Antibody substitutions against a Burkholderia GAF domain protein

The target was a GAF domain-containing protein from Burkholderia, possibly a single domain of it. Its site combined strands bearing aromatic and basic side chains with acidic loops. All structures and outcomes were computed rather than measured, by comparing predicted interfaces.

Target: MRAGRFTDTHTAAYVAAHPHRDEVEILRAMVERTIVACAVASFLGAGHVVRLHDGQRWATPLTSRLDVIMAPLMATGEETLYVRSRDGEGCVGAIRFIYGDRGWNVLGEYDDELTPLLAGALALAASLRQLMSAYFS

Starting antibody Fv: VH: QVQLVQSGAEVKKPGASVKVSCKASGYNFTKSIINWVRQAPGQGLEWMGEIRVKFGDPYYDEKFQGRVTMTRDTSISTAYMELSRLRSDDTAVYYCARPTEKFLSSLDYWGQGTTVTVSS VL: DIQMTQSPSFLSASVGDRVTITCRASQSVSNYLAWYQQKPEKAPKRLIYKASTLQSGVPSRFSGSGSGTEFTLTISSLQPEDFATYYCQQGSDNIFTFGQGTKLEIK

This is the structural model for those sequences.
């Protein structure tokens, strides 16, 4: 259900900002945003706070809100989500997001400490990858 | 035991660049955040920026944006800070430092410092 | 930007004295405040973090208090090795900001 909260509002804004993308690239971005939203929601559900880095600067403040992460998401081709303990002091781990991969894989390298929290997002990514492969075969 | 060992003193002319190294040992370098702080003679401490080692993600203080580049080489557990278009007021001791993973808002281990002198 | 102001900038005291150094933030930094000691020609050494947590290996005569915008470092009984410059530092907003320092000298 957290993937469904990556609302039509944020996805619609992304699509409107990219009017020249073909249908496959729009669908890929929607799939990738759904998987990212699932991962972020899992970290927040565990009581952690998160922050997005675009490779050159922080794209967000440290936040407990999914929408704060999703709004600026995909400004660059690769981004890193840093996961911190609830008080903002402890380092929990980090995960790289890689956009536009033809294999429908947005979840890149991540710290092992995040593995228990990524189970849902990894399962979702595998399911969506199978669906997209079947759709375009 | 955590150690941060920096490269030796540098003398540079205005307009040049300097690259200071910071070799880490005694902990998992890839999980660290390396900060750079400088101190001009007789002055206080000035934060320059940081680099998150695992993915090489930097964040610079506004004052140094466009002149500073922070990098790392994980194969030799070394962080680097490069400052370009040097001016005489860049003369300072440059420190690398890190927080622990549990207390990210302050710096518990510091390198010995690298003196950079910029003079004509 | 958050400004950090220490007072006094200079303090002369005798061995055995109780000394207090204060640090004021221009806006709330919660408890994201640390204190450092720096001796000449040496790197800073963290004494206190999270406003009041004593760094392991630091003598118990050092203590920190405060939250939000007002913070103090107290040395309960000054020792000869405590003559140094002290810095506060906030870490509540994407950057680290240091106070200007307090030089503590022997009277």
């Amino acid at each position: 259900m957290r993937a469904g909260r990556f609302t039509d509002t944020h996805t619609a804004a992304y699509v409107a900002a990219h009017p020249h993308r073909d249908e496959v690239e729009i669908l890929r971005a929607m799939v990738e945003r759904t998987i990212v939203a699932c991962a972020v929601a899992s970290f927040l559900g565990a009581g952690h706070v998160v922050r997005l880095h675009d490779g050159q600067r922080w794209a967000t403040p440290l936040t407990s809100r999914l929408d704060v992460i999703m709004a600026p998401l995909m400004a660059t081709g690769e981004e890193t989500l840093y996961v911190r303990s609830r008080d903002g002091e402890g380092c929990v781990g980090a995960i790289r997001f890689i956009y536009g991969d033809r294999g429908w894989n947005v979840l890149g390298e991540y710290d092992d400490e995040l593995t228990p929290l990524l189970a849902g997002a990894l399962a979702l990514a595998a399911s969506l990858r199978q669906l997209m492969s079947a759709y375009f075969s | 035991q955590v150690q941060l060992v920096q490269s030796g003193a540098e003398v540079k002319k205005p307009g040049a660049s300097v690259k200071v190294s910071c070799k880490a040992s005694g902990y998992n370098f890839t999980k660290s955040i390396i900060n750079w702080v400088r101190q001009a003679p007789g002055q206080g401490l000035e934060w320059m920026g940081e680099i998150r080692v695992k993915f090489g993600d930097p964040y610079y203080d506004e004052k140094f944006q466009g002149r500073v580049t922070m990098t790392r080489d994980t194969s030799i557990s070394t962080a680097y800070m490069e400052l370009s278009r040097l001016r005489s007021d860049d003369t300072a001791v440059y420190y690398c430092a890190r927080p622990t993973e549990k207390f990210l808002s302050s710096l518990d281990y510091w390198g010995q410092g690298t003196t950079v002198t910029v003079s004509s | 930007d958050i400004q950090m102001t220490q007072s006094p900038s200079f303090l002369s005291a005798s061995v055995g004295d109780r000394v207090t150094i204060t640090c004021r933030a221009s806006q709330s930094v919660s408890n994201y405040l640390a204190w450092y000691q720096q001796k000449p020609e040496k790197a800073p050494k963290r004494l206190i973090y999270k406003a009041s947590t004593l760094q392991s290996g630091v003598p118990s005569r050092f203590s920190g208090s405060g939250s939000g915008t007002e913070f103090t470092l107290t040395i309960s009984s000054l020792q000869p090795e405590d003559f140094a410059t002290y810095y506060c530092q906030q870490g509540s907003d994407n950057i680290f900001t240091f106070g200007q320092g307090t030089k503590l000298e022997i009277k």

Numbering runs sequentially along each chain. Binder residues are marked heavy or light, and all others belong to the target. The starting design served as the first lead.

1. Under heavy F55Y/light N94Y, predicted binding was far worse. Heavy Phe55 had nestled against Thr80, Ala94, Arg96 and Glu109, while light Asn94 had hydrogen-bonded to Arg51. The mutant could not be placed reliably. An added hydroxyl may have crowded the phenylalanine's niche, but neither substitution was tested alone.

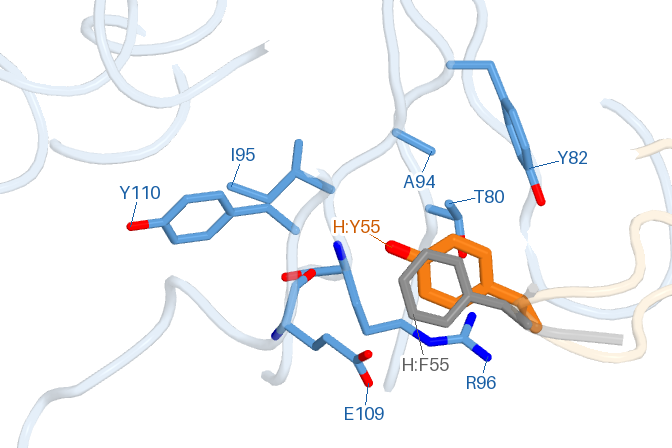
Heavy F55Y overlaid on the earlier pose near Thr80, Ala94, Arg96 and Glu109, with the old side chain gray, the new one orange and target residues blue. Here and below, any dashes link polar atoms that lie close in one sampled model; only those that persist from model to model count as bonds in the text.

2. Heavy K102R was a large predicted setback. Heavy Lys102, in CDR-H3, had only grazed Glu89 and Gly90, and arginine kept its charge, yet the mutant had no dependable pose. The contacts did not explain the loss.

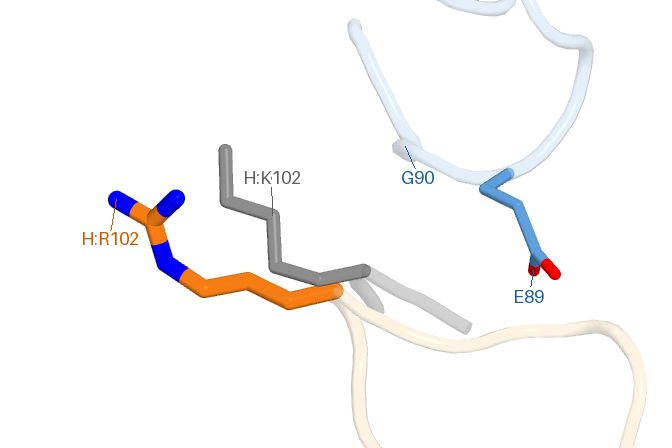
Heavy K102R beside target Glu89 and Gly90.

3. Heavy D57N/light N94G was predicted to make the binder far less potent than the current lead. Heavy Asp57 had lain against His53 and Tyr82, hydrogen-bonded to Thr80 and Tyr82, and formed a salt bridge with Arg96. Asparagine removed that charge, while glycine removed the light-chain amide beside Arg51. The pose became uncertain, and this pair alone could not show which loss mattered.

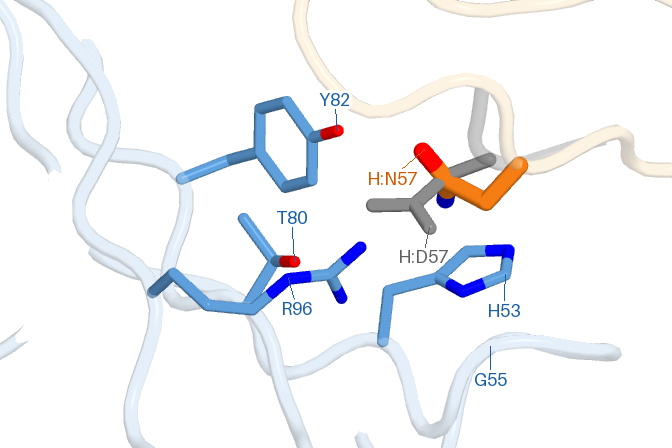
Heavy D57N overlaid on the earlier pose among target His53, Thr80, Tyr82 and Arg96.

4. The modelled affinity of heavy P58E came out behind the current lead. Heavy Pro58 had hydrogen-bonded to His53 through its backbone. Glutamate could in principle do the same, so the added charge or a looser loop may have been responsible, though no reliable structure emerged to check this.

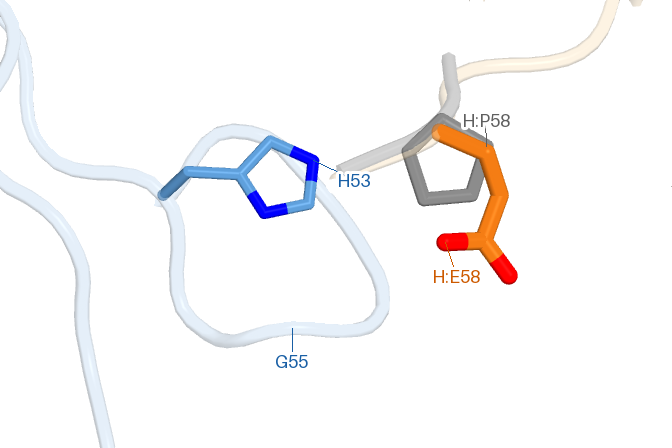
Heavy P58E near target His53 and Gly55.

5. With heavy K102N, computed binding was worse. Asparagine removed a positive charge near Glu89, and the binder's placement became uncertain. Charge alone could not account for both mutants here, since arginine had also lost. Lysine may have had a role that its faint contacts did not reveal.

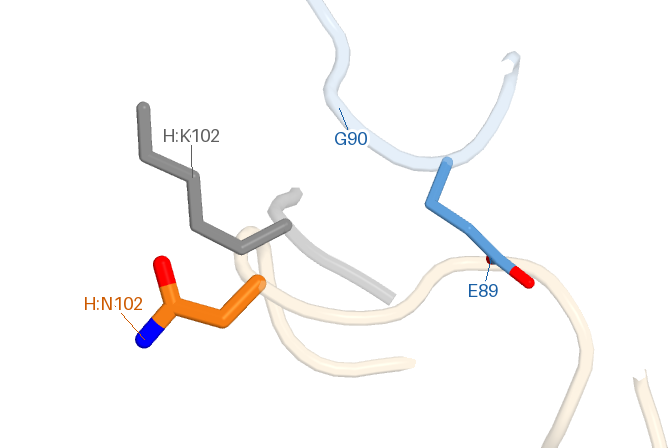
Heavy K102N overlaid on the earlier pose beside target Glu89 and Gly90.

6. Heavy P58I/light Y32H was a predicted improvement and became the current lead. Heavy Ile58 kept the backbone bond to His53 and added packing against Gln56. Light Tyr32 had bonded to the Asp87 backbone, whereas histidine bonded to Glu89 and still rested against it. Heavy Phe55 lost its backbone bond to Arg96. Either new contact could have outweighed that loss, so the credit could not be divided.

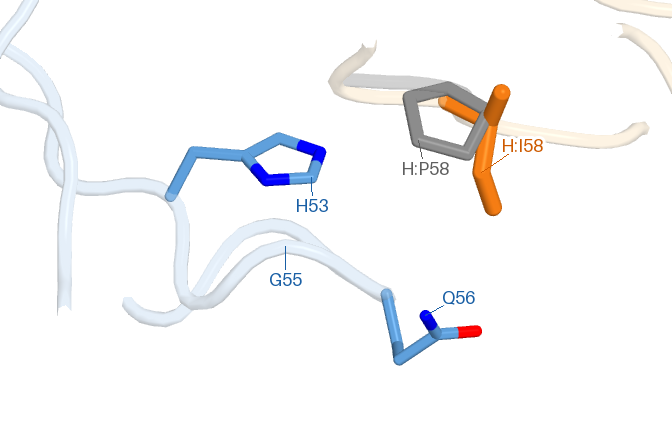
Heavy P58I with target His53, Gly55 and Gln56.

7. Heavy F103N made the binder more potent in the prediction and was carried forward. Heavy Phe103 had scarcely reached Glu89, but asparagine hydrogen-bonded to it, and light Lys50 also settled against that glutamate. An amide can donate hydrogen bonds to a carboxylate, which probably suited this acidic loop better than a nonpolar ring did.

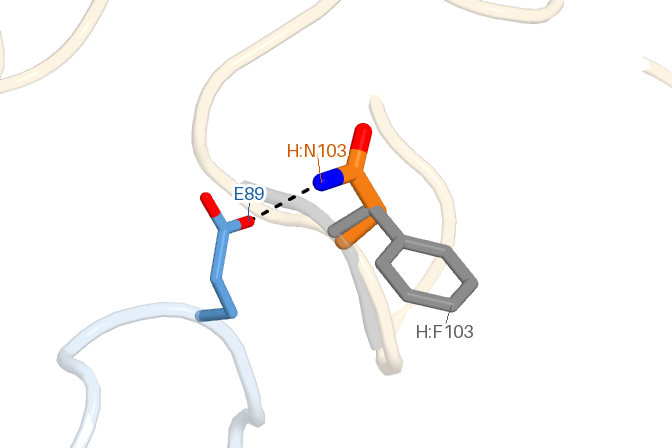
Heavy F103N next to target Glu89.

8. The predicted affinity of heavy R52Y came out ahead, making this mutant the current lead. Heavy Arg52 had packed against Trp58 and Tyr82, but held its positive charge close to Arg84. Tyrosine preserved the packing and hydrogen-bonded to Arg84, plausibly turning a repulsion into an attraction. Elsewhere, heavy Lys31 made a salt bridge with Asp111 that the preceding lead lacked.

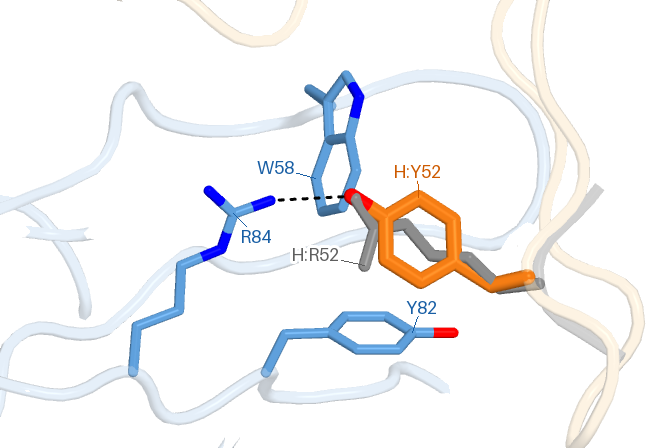
Heavy R52Y among target Trp58, Tyr82 and Arg84.

9. Under light K50S, predicted binding was essentially unaffected, and lysine was retained. Light Lys50 had leaned on Glu89, which the shorter serine hardly reached. That contact apparently contributed little, despite the opposite charges.

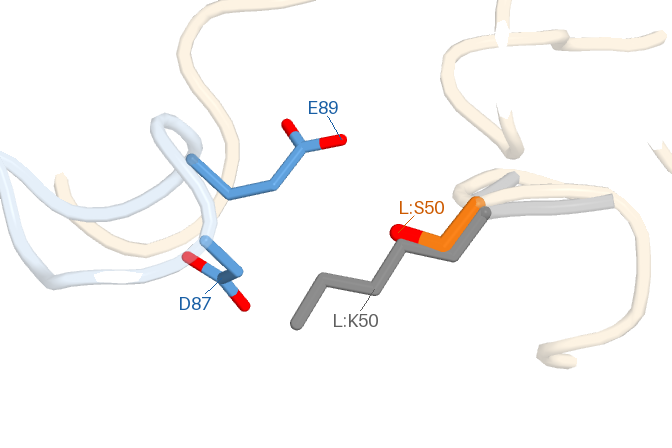
Light K50S near target Asp87 and Glu89.

10. Heavy N103H/L104H was a major computed setback. Heavy Asn103 had held Glu89 through side-chain and backbone hydrogen bonds, and histidine lost both. Heavy Leu104 had packed against Arg84, Glu89, Gly90 and Cys91. Its replacement gained a bond to Arg84 but gave up Gly90 and the backbone-to-backbone bond with Glu89. Heavy Lys31 also lost its Asp111 bridge, and light Lys50 its Glu89 contact. Disrupted pairing between the two loops was a likely cause, although neither substitution was isolated.

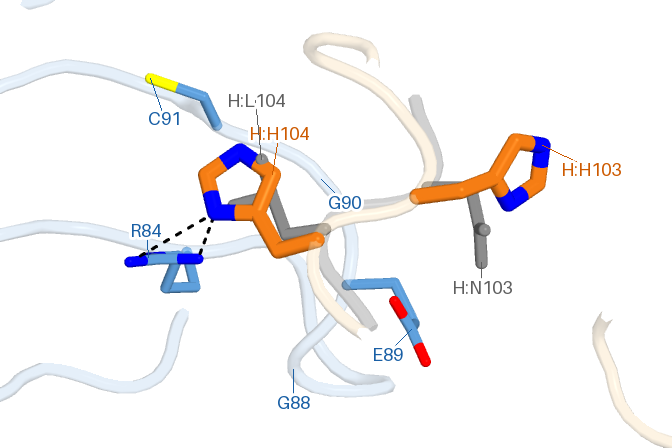
Heavy N103H/L104H against target Arg84 and the Gly88 to Cys91 loop.

11. Heavy D57I was expected to leave the binder far less potent than the current lead, and gave no trustworthy pose. Isoleucine could supply neither the aspartate's hydrogen bonds to Thr80 and Tyr82 nor its salt bridge with Arg96. Hydrophobic bulk seemed a poor replacement for that polar network.

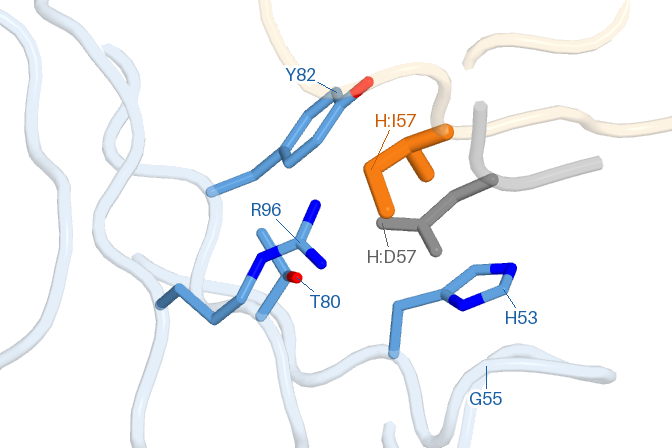
Heavy D57I amid target His53, Thr80, Tyr82 and Arg96.

12. The computed affinity of heavy K54R came out about even, so the current lead stood. Arginine kept the lysine's salt bridges with Glu109 and Asp111 and added a bond to the Tyr110 backbone. Light Lys50 gained a bridge to Asp87, while heavy Lys31 lost its bridge to Asp111 and light Asn94 its packing against Arg51. Either positive side chain appeared to serve this acidic patch.

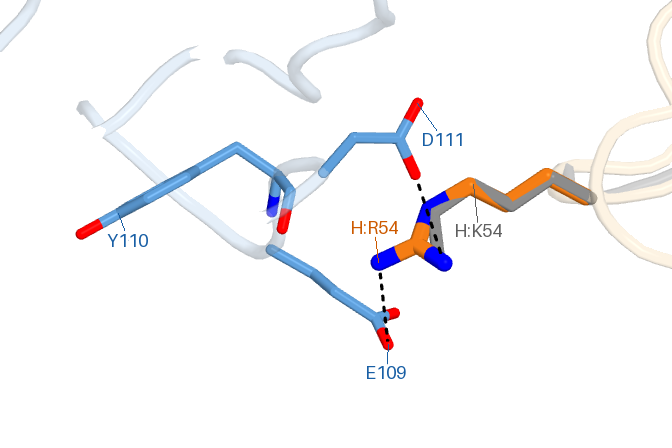
Heavy K54R with target Glu109, Tyr110 and Asp111.

13. With heavy Y59M, modelled binding was about the same, and tyrosine stayed. Both side chains lay against Trp58, suggesting that this contact needed nonpolar surface more than an aromatic ring.

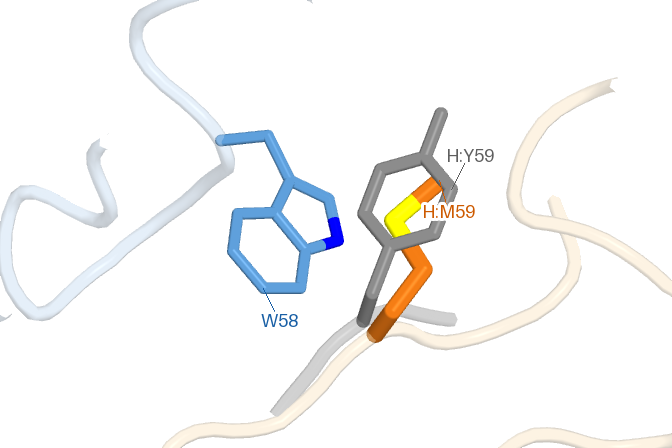
Heavy Y59M beside target Trp58.

14. Heavy D57R was a severe predicted setback. It replaced the acidic partner of Arg96 with a longer, positive side chain, and no reliable pose resulted. Repulsion and crowding were both plausible, but the feature shared by all three mutants at this position was loss of the carboxylate.

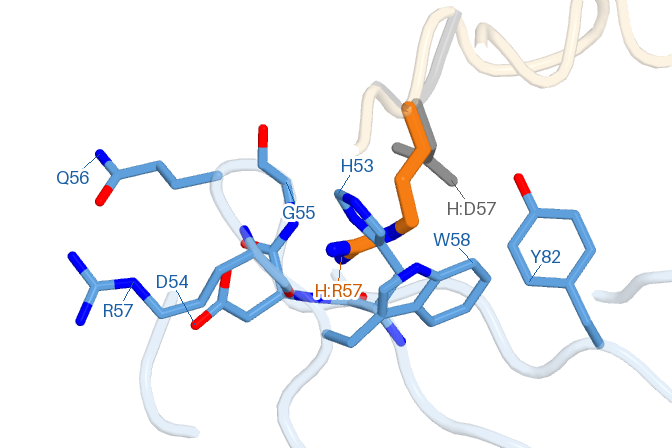
Heavy D57R overlaid on the earlier pose near target His53 through Trp58 and Tyr82.

15. Light N94G was predicted to leave the binder about equally potent and was not adopted. Light Asn94 had hydrogen-bonded to Arg51 and Arg84, whereas glycine merely brushed Arg51. Those bonds therefore seemed dispensable. This pointed to heavy D57N as the damaging half of the third mutant, although that comparison used an earlier lead.

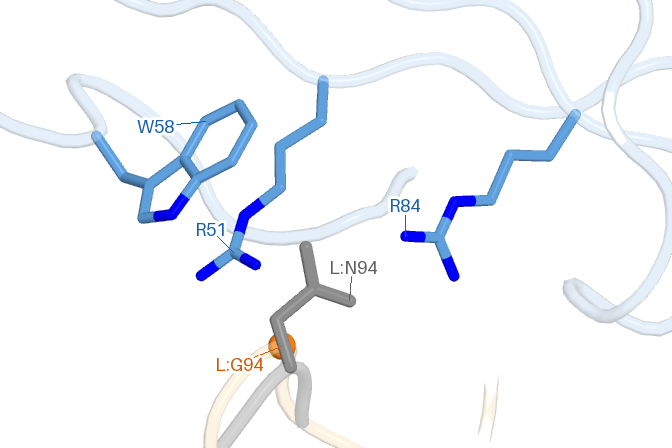
Light N94G near target Arg51, Trp58 and Arg84.

The best design was the eighth mutant, carrying heavy R52Y/P58I/F103N and light Y32H. Its predicted binding was far better than that of the start, and its interface was modelled with confidence.

Final design: VH: QVQLVQSGAEVKKPGASVKVSCKASGYNFTKSIINWVRQAPGQGLEWMGEIYVKFGDIYYDEKFQGRVTMTRDTSISTAYMELSRLRSDDTAVYYCARPTEKNLSSLDYWGQGTTVTVSS VL: DIQMTQSPSFLSASVGDRVTITCRASQSVSNHLAWYQQKPEKAPKRLIYKASTLQSGVPSRFSGSGSGTEFTLTISSLQPEDFATYYCQQGSDNIFTFGQGTKLEIK

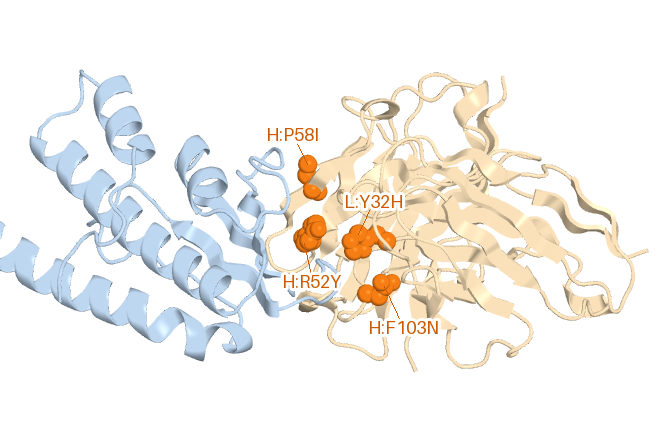
The final complex, with the target pale blue, the binder pale orange and side chains differing from the start as orange spheres.

Overall, the predictions favored an interface carried by CDR-H2 and CDR-H3. In CDR-H2, the clearest requirement was heavy Asp57, facing Thr80, Tyr82 and Arg96. Heavy position 52 preferred a neutral, hydrogen-bonding aromatic beside Arg84, position 54 accepted either lysine or arginine, and position 59 accepted tyrosine or methionine. Heavy Phe55 seemed safest left alone.

At the Glu89 loop, the predictions favored a small polar amide at heavy 103, flanked by heavy Lys102 and Leu104, with backbone pairing intact. Heavy Ile58 and light His32 were supported only as a pair, while light positions 50 and 94 tolerated smaller residues. The changes to avoid were removing the heavy Asp57 carboxylate, returning arginine to heavy 52, placing glutamate at heavy 58, replacing heavy Lys102 with arginine or asparagine, and putting histidines at both heavy 103 and 104.